Client: A tryptophan sits on a helix at this site on the target, a DUF7768 domain-containing protein from Helicobacter.

Target sequence: MEEPKLICYVASPVKNILELENYTPKAWQRVMDMAESGCREVKERGYIPLSPVLLFAKVYCEEKQREEALKDGLALLAKCHCFYEVKSAYKSEGVAKEREVAIDLGLALLN

Starting nanobody: QVQLQESGGGLVQAGGSLRLSCAASGNSSALIAVGWYRQAPGKEREFVAAIIGFLGTKYADSVKGRFTISRDNAKNTVYLQMNSLKPEDTAVYYCASFIVPYWGQGTQVTVSS

Folding the sequences together gives this model.
């Protein structure tokens, strides 16, 4: 019987991409493409990818759900074994905070 | 297939108000994330406001405090409430979905002094 694969939290930028590209639909597509690319990289390394960007984008649809989304994202991070930060030129405070939490929780950093 | 339809444009005097609508046809998540943009003659299209799921709303500095974006899920429509209108707000206004890359046809807003 094969051992279950480890779960890797895939962190990728959102707000800074949107801000730098003036909140265009193309900027949003870049946000989604980066999250997908990160998930493919993690999958190719033999992990189960978990992207909060891909998971939450169409489920947490209202501003009043923002605190809930942040809490649920951290709860998911705490259930992961590994952390992967999508490589980008965009600096992201959200990703940096997620990385700090991952370190505090003792997750394996894949990069 | 999703189509976006803007409406609510028109002629208004400075200081007045207009409410623009962006309606999506069909059963679609297209309006979870929507932006409003505007283009005046001889100028580039510029960002006005967006509603982006749980990330909430974002406004260009030139419209903060005067414009409000909102979403009505039951009507599958996003609104742009424009108050305290100025002649500088004169433009064709477009909505666009982030979820499916469709643009509307645009609606003309003209603010007279």
């Amino acid at each position: 019987m094969e051992e279950p694969k480890l779960i890797c939290y895939v962190a990728s930028p959102v707000k800074n991409i949107l801000e730098l590209e003036n909140y265009t639909p193309k900027a949003w597509q870049r946000v989604m493409d980066m999250a997908e690319s990160g998930c493919r990289e993690v999958k190719e390394r033999g992990y189960i990818p978990l992207s909060p960007v891909l998971l939450f984008a169409k489920v947490y649809c209202e501003e009043k759900q923002r605190e809930e989304a942040l809490k649920d994202g951290l709860a998911l991070l705490a259930k992961c074994h590994c952390f992967y930060e999508v490589k980008s030129a965009y600096k992201s405070e959200g990703v940096a905070k997620e990385r700090e939490v991952a370190i505090d929780l003792g997750l394996a950093l894949l990069n | 297939q999703v189509q976006l339809q803007e409406s609510g444009g028109g002629l208004v005097q400075a200081g007045g108000s207009l409410r623009l609508s962006c309606a999506a046809s069909g059963n679609s998540s297209a309006l979870i994330a929507v932006g409003w943009y505007r283009q005046a003659p001889g100028k580039e299209r510029e960002f006005v406001a967006a509603i982006i799921g749980f990330l909430g709303t974002k406004y260009a500095d030139s419209v903060k405090g005067r414009f409000t974006i909102s979403r009505d899920n039951a009507k599958n429509t996003v609104y742009l409430q424009m108050n305290s209108l100025k002649p500088e707000d004169t433009a064709v206004y477009y909505c666009a979905s982030f979820i499916v890359p469709y643009w509307g046809q645009g609606t003309q807003v003209t603010v007279s002094s």

Consultant: All structures and outcomes here are computed predictions, not measurements.

Client: Trial 1 is G56R with F98L. Binder Gly56 grazes target Glu63; Phe98, in CDR3, covers target Tyr23, Thr24, Pro25 and Trp28. Is weaker binding predicted?

Consultant: Yes, far weaker binding is predicted. No reliable pose emerges to explain why.

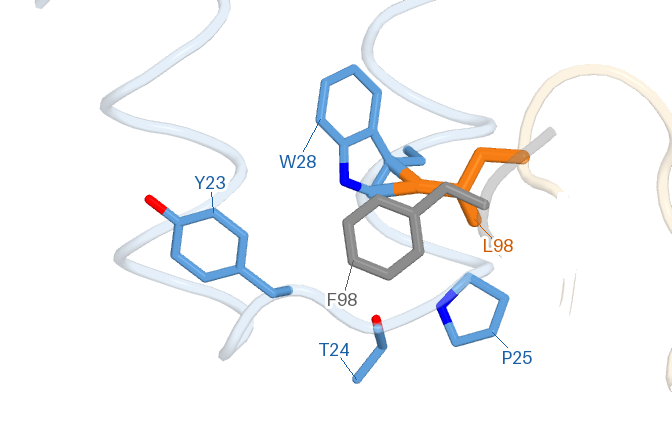
F98L near target Tyr23 and Trp28, with the old side chain gray, the new orange and target residues blue. In every panel, a dashed line is a polar contact in that particular model; the text follows the consensus of the predictions, so the two can differ.

Client: Trial 2 pairs F98P with G53Y, where CDR2 brushes target Tyr60 through Glu63. Is an improvement predicted?

Consultant: No, a large step backward, with no dependable pose. Both swaps may strain their loops.

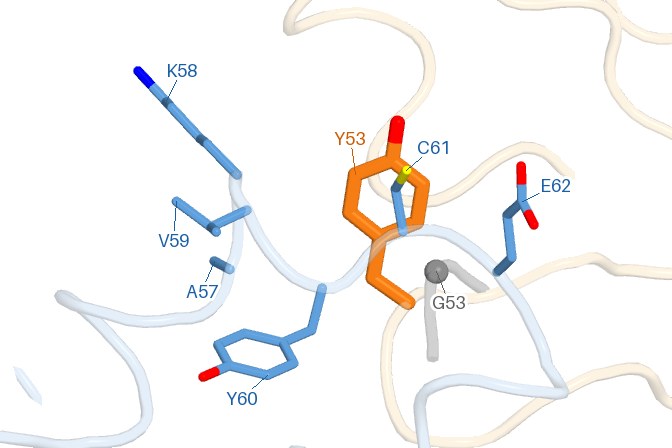
G53Y near target Tyr60, Cys61 and Glu62.

Client: Trial 3 combines G53N and I52T. Binder Ile52 touches target Leu18, Tyr23 and Trp28. Is it expected to bind better?

Consultant: No, predicted binding is far worse. Placement is uncertain, but threonine may cover that hydrophobic patch poorly.

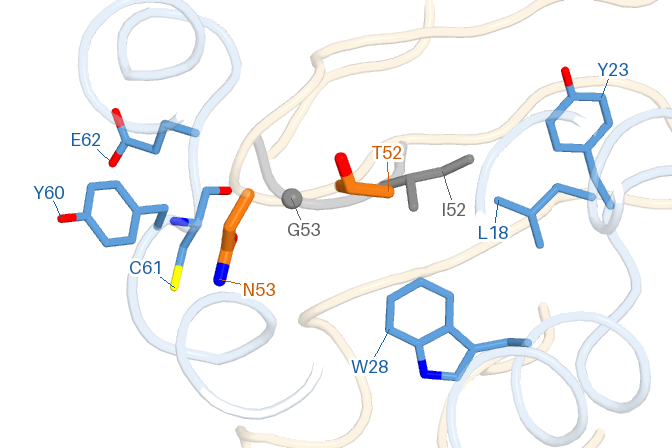
G53N and I52T overlaid on the earlier pose, near target Tyr23 and Tyr60.

Client: Trial 4 is F54M with G56N. Binder Phe54 rests against target Tyr60, Arg66 and Ala69, with a backbone hydrogen bond to Tyr60. Is the binder improved?

Consultant: It appears not; modelled binding worsens sharply, with no trustworthy pose. Losing the ring may contribute.

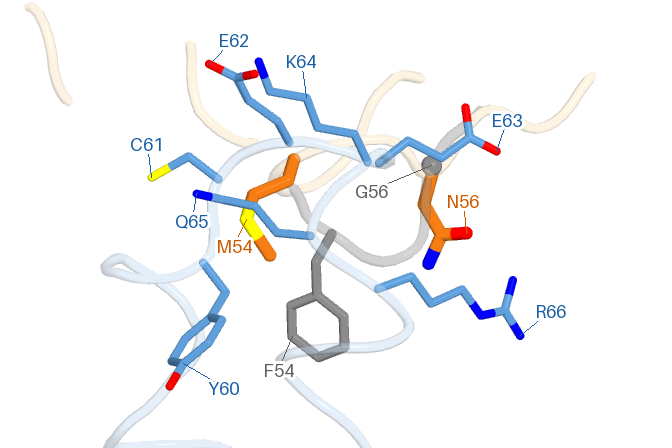
F54M and G56N overlaid on the earlier pose, near target Tyr60 and Arg66.

Client: Trial 5 joins F54M to K58V and A96W. Binder Lys58 leans on target Tyr23; Ala96 grazes target Pro25. Could this cost grip?

Consultant: Yes, the predicted grip loosens greatly. No pose is convincing, and no single swap can be blamed.

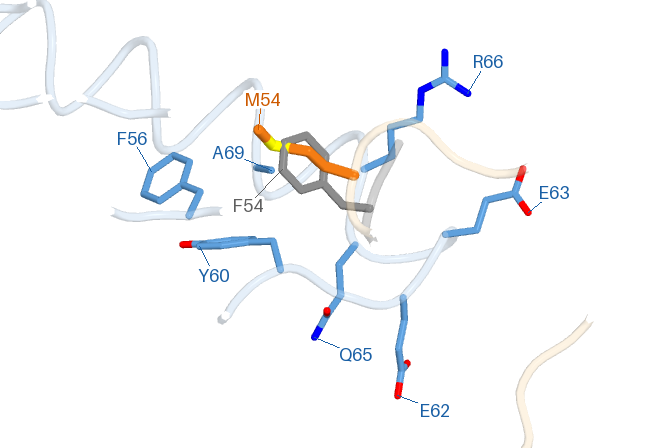
F54M near target Tyr60, Arg66 and Ala69.

Client: Trial 6 is F98L alone, replacing the ring over target Tyr23 through Pro25 and Trp28. Can it out-bind the starting design?

Consultant: No, it is predicted to fall short. Leucine misses target Thr24, while binder Ile52 loses target Trp28 and Ile99 loses target Lys58. The smaller side chain probably fills this space less well.

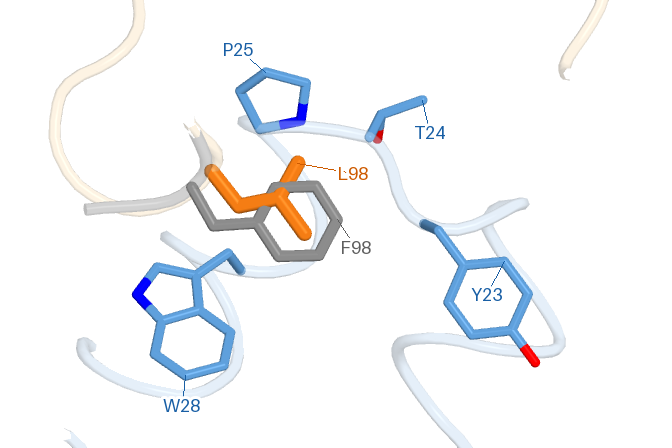
F98L near target Thr24, Pro25 and Trp28.

Client: Trial 7 is A33I, at a CDR1 alanine without steady target contact. Is weaker binding expected?

Consultant: No, better binding is predicted, making this the current lead. Binder Ile33 reaches target Trp28, although Ile52 loses it. The longer hydrophobic side chain likely covers indole surface that alanine cannot reach.

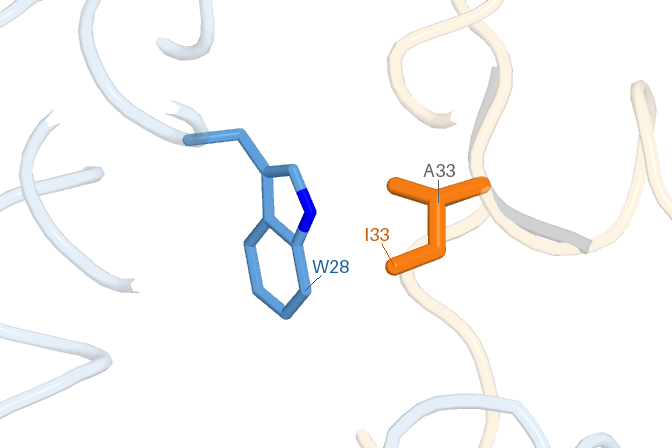
A33I beside target Trp28.

Client: Trial 8 adds F54Y, F98L and P101G. The binder's phenylalanines sit against target Tyr60 and Trp28 respectively; its Pro101 has no steady contact. Is an improvement predicted?

Consultant: Yes, and all three carry forward. Binder Tyr54 keeps phenylalanine's contacts, Leu98 touches target Thr24, Pro25 and Trp28, and Gly101 grazes Pro25. F98L alone hurt, so Ile33 or a more flexible CDR3 may accommodate it, or the other swaps may outweigh it.

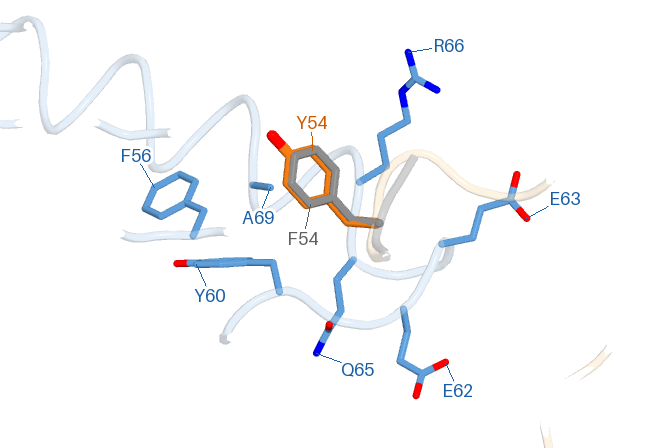
F54Y near target Tyr60, Arg66 and Ala69.

Client: Trial 9 is I32K, I52F and G56Y. Binder Ile32 touches target Lys58 and Cys61, Ile52 meets Leu18 and Tyr23, and Gly56 skims Glu63. Is it expected to bind better?

Consultant: No, computed binding falls steeply, leaving no reliable pose. Crowding or repulsion between lysines could contribute.

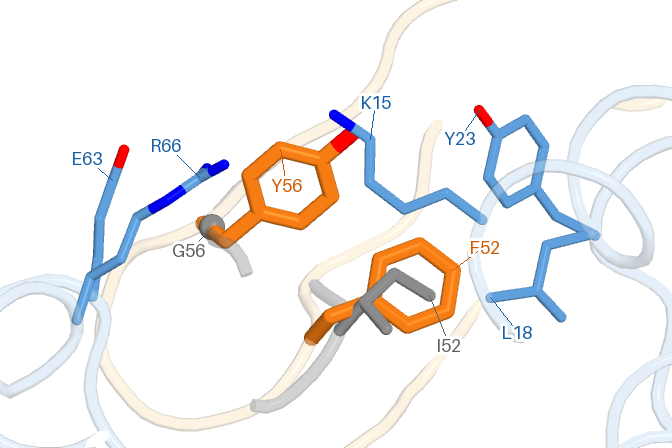
I52F and G56Y overlaid on the earlier pose, near target Leu18, Tyr23 and Glu63.

Client: Trial 10 is L98Q, replacing the leucine on target Thr24, Pro25 and Trp28. Is the binder improved?

Consultant: It appears not; predicted binding worsens greatly. Glutamine retains only Trp28, and CDR2 loses contact with target Leu18 and Lys15, plus its hydrogen bond to Tyr60. A polar amide probably suits this largely nonpolar patch poorly.

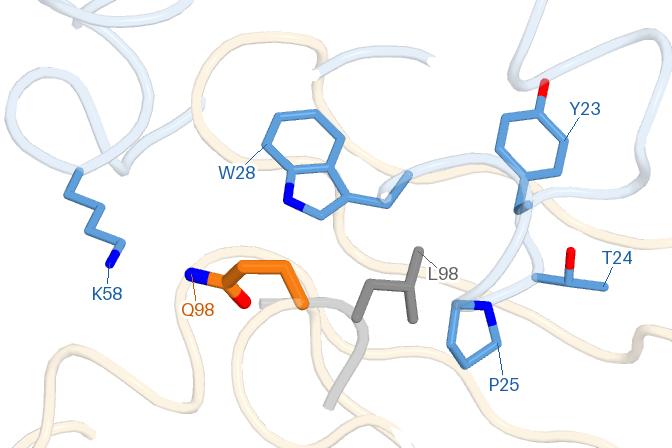
L98Q near target Thr24, Pro25 and Trp28.

Client: Trial 11, G53R with G56I, replaces both binder glycines near target Glu63. Could this cost grip?

Consultant: Yes, the modelled grip loosens drastically. The pose is unresolved; perhaps CDR2 needs glycine's small size or backbone freedom.

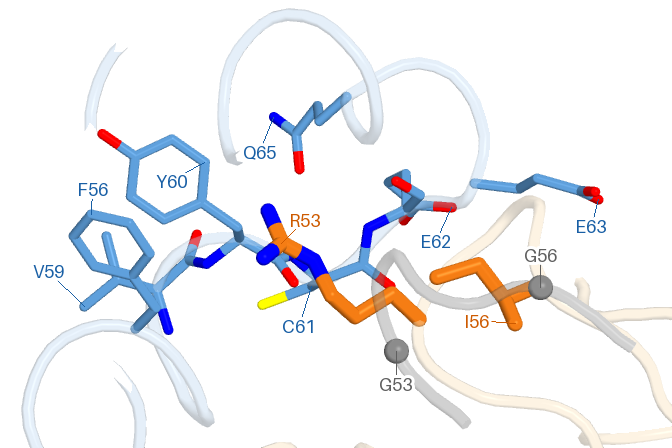
G53R and G56I overlaid on the earlier pose, near target Tyr60 through Glu63.

Client: Trial 12 is I33Y with G53L. Binder Ile33 touches target Trp28; Gly53 skirts the target's Tyr60 loop. Can it out-bind the current lead?

Consultant: No, it is predicted to fall far short, without a credible pose. Either larger residue might crowd the interface.

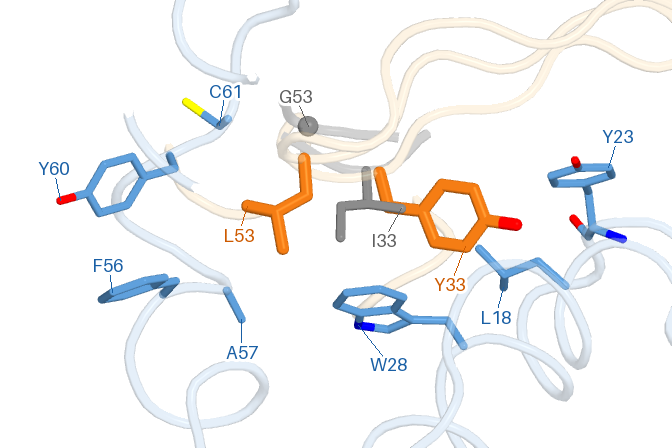
I33Y and G53L near target Trp28 and Tyr60.

Client: Trial 13 is I52L with V100T. Binder Ile52 contacts target Leu18 and Tyr23; Val100 has no steady partner. Is weaker binding predicted?

Consultant: No, better binding is expected, and both join the current lead. Their contacts are unchanged, but binder Tyr54 gains target Phe56. CDR2 may settle differently, though neither swap can take sole credit.

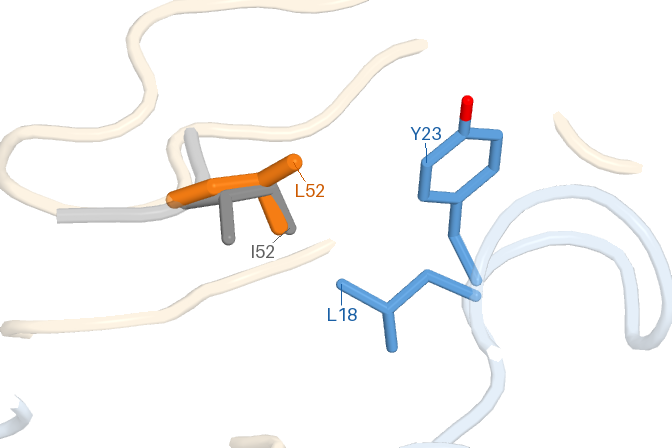
I52L beside target Leu18 and Tyr23.

Client: Trial 14 is K58N with S97K. Binder Lys58 lies against target Tyr23; Ser97 brushes target Pro25. Is an improvement predicted?

Consultant: No, a large step backward. With no dependable pose, contacts cannot explain it.

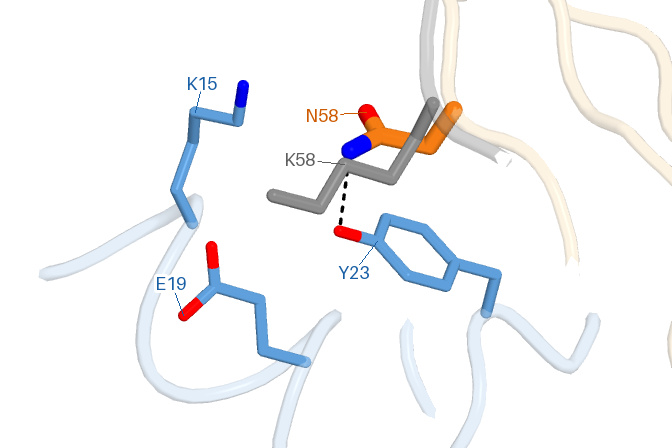
K58N near target Lys15, Glu19 and Tyr23.

Client: Trial 15 is Y54D, removing the ring against target Phe56, Tyr60, Arg66 and Ala69. Is it expected to bind better?

Consultant: No, predicted binding is worse. Aspartate forms a salt bridge with Arg66 but loses the other partners, and binder Arg71 loses its bridge to target Glu62. The new charge pair apparently cannot replace broad aromatic packing.

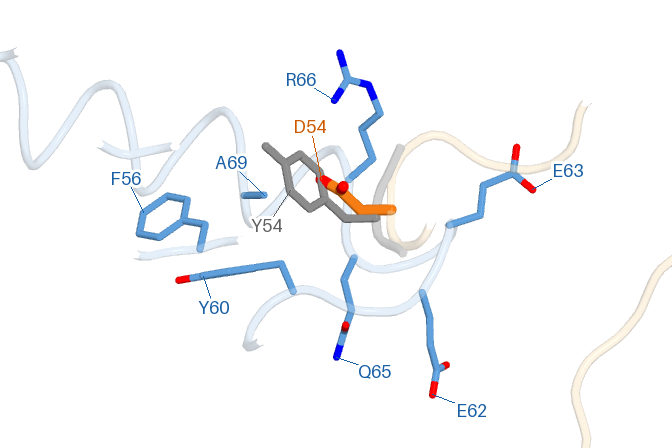
Y54D near target Phe56, Tyr60 and Arg66.

Client: Trial 16 is G53M with K58M. Binder Gly53 now shares a backbone hydrogen bond with target Glu63; Lys58 touches target Tyr23. Could this cost grip?

Consultant: Yes, the predicted grip loosens greatly. Binder Met53 trades that bond for target Trp28 and Ala57, while Met58 keeps Tyr23 and adds Lys15. The new contacts may come at the price of a displaced loop.

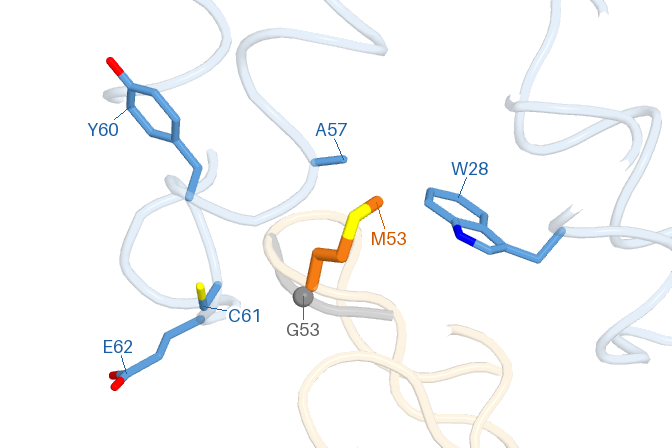
G53M near target Trp28 and Ala57.

Client: Trial 17 is L52Y with K58I. Both old residues touch target Tyr23, and Leu52 also meets Leu18. Can it out-bind the current lead?

Consultant: No, the prediction is roughly a tie, so neither is kept. Binder Tyr52 adds target Trp28, while framework Tyr37 trades packing against target Tyr23 and Thr24 for Pro25. Gains and losses may cancel.

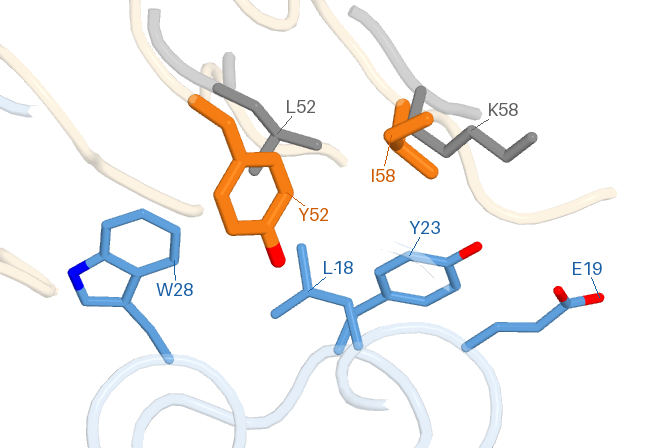
L52Y and K58I near target Leu18, Tyr23 and Trp28.

Client: Trial 18 is L98F with I99S. Binder Leu98 covers target Thr24, Pro25 and Trp28; Ile99 meets target Lys58. Is weaker binding expected?

Consultant: Yes, weaker binding is predicted. Phenylalanine regains target Tyr23, but binder Tyr37 stops packing there and serine hardly reaches target Lys58. Since phenylalanine beat leucine earlier, I99S is the likelier cause.

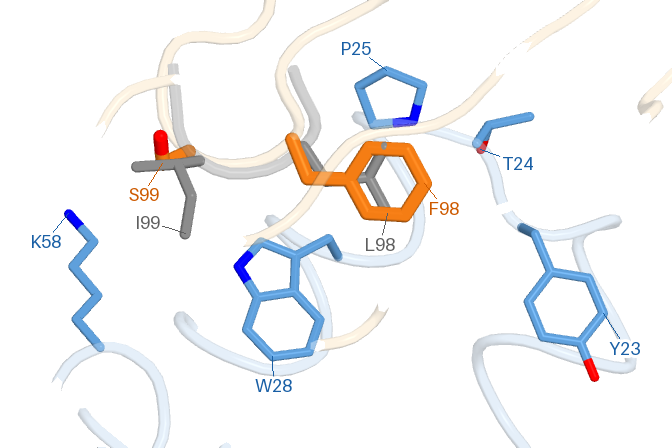
L98F and I99S near target Tyr23, Trp28 and Lys58.

Client: Trial 19 is I33K, L55F and S97T. Binder Ile33 touches target Trp28, Leu55 meets Lys15, and Ser97 grazes Pro25. Is the binder improved?

Consultant: It appears not; predicted binding worsens. Those contacts persist, Lys33 hydrogen-bonds to target Ala57's backbone, and Phe55 adds target Val14. Contacts don't explain the loss, though burying lysine's charge might.

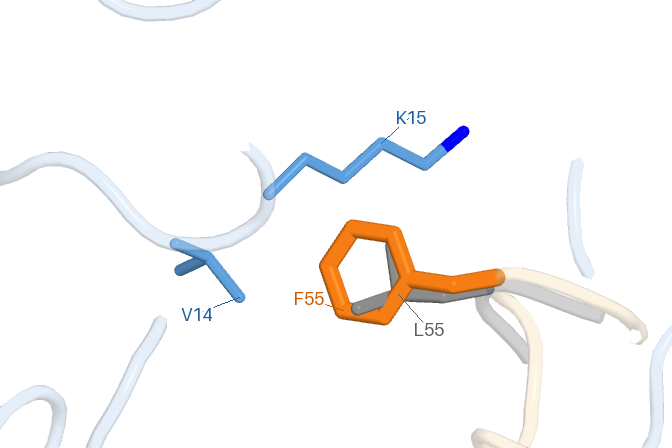
L55F beside target Val14 and Lys15.

Client: Which design is best overall?

Consultant: The one from trial 13, carrying A33I, I52L, F54Y, F98L, V100T and P101G. It is predicted to bind far better than the start, with a confidently modelled interface.

Final sequence: QVQLQESGGGLVQAGGSLRLSCAASGNSSALIIVGWYRQAPGKEREFVAAILGYLGTKYADSVKGRFTISRDNAKNTVYLQMNSLKPEDTAVYYCASLITGYWGQGTQVTVSS

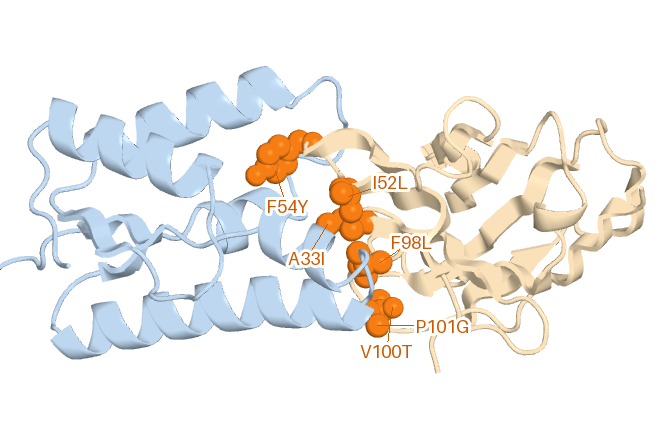
The final complex, target pale blue and binder pale orange, with changed side chains as orange spheres.

Client: What does this target want from a binder?

Consultant: The predictions favor hydrophobic cover over target Tyr23, Pro25 and Trp28: isoleucine at binder position 33, leucine or possibly tyrosine at 52, and leucine or phenylalanine at 98. They favor an aromatic ring at 54 against target Tyr60 and Arg66, and keeping isoleucines 32 and 99 beside target Lys58. The framework contributes too, with Tyr37 and Phe47 on target Tyr23, and Arg71 and Asn73 on target Glu62.

They disfavor glutamine at 98 and aspartate at 54. Every variant replacing binder Gly53 or Gly56 is also predicted to be far worse, so both are best kept, although neither is ever changed alone.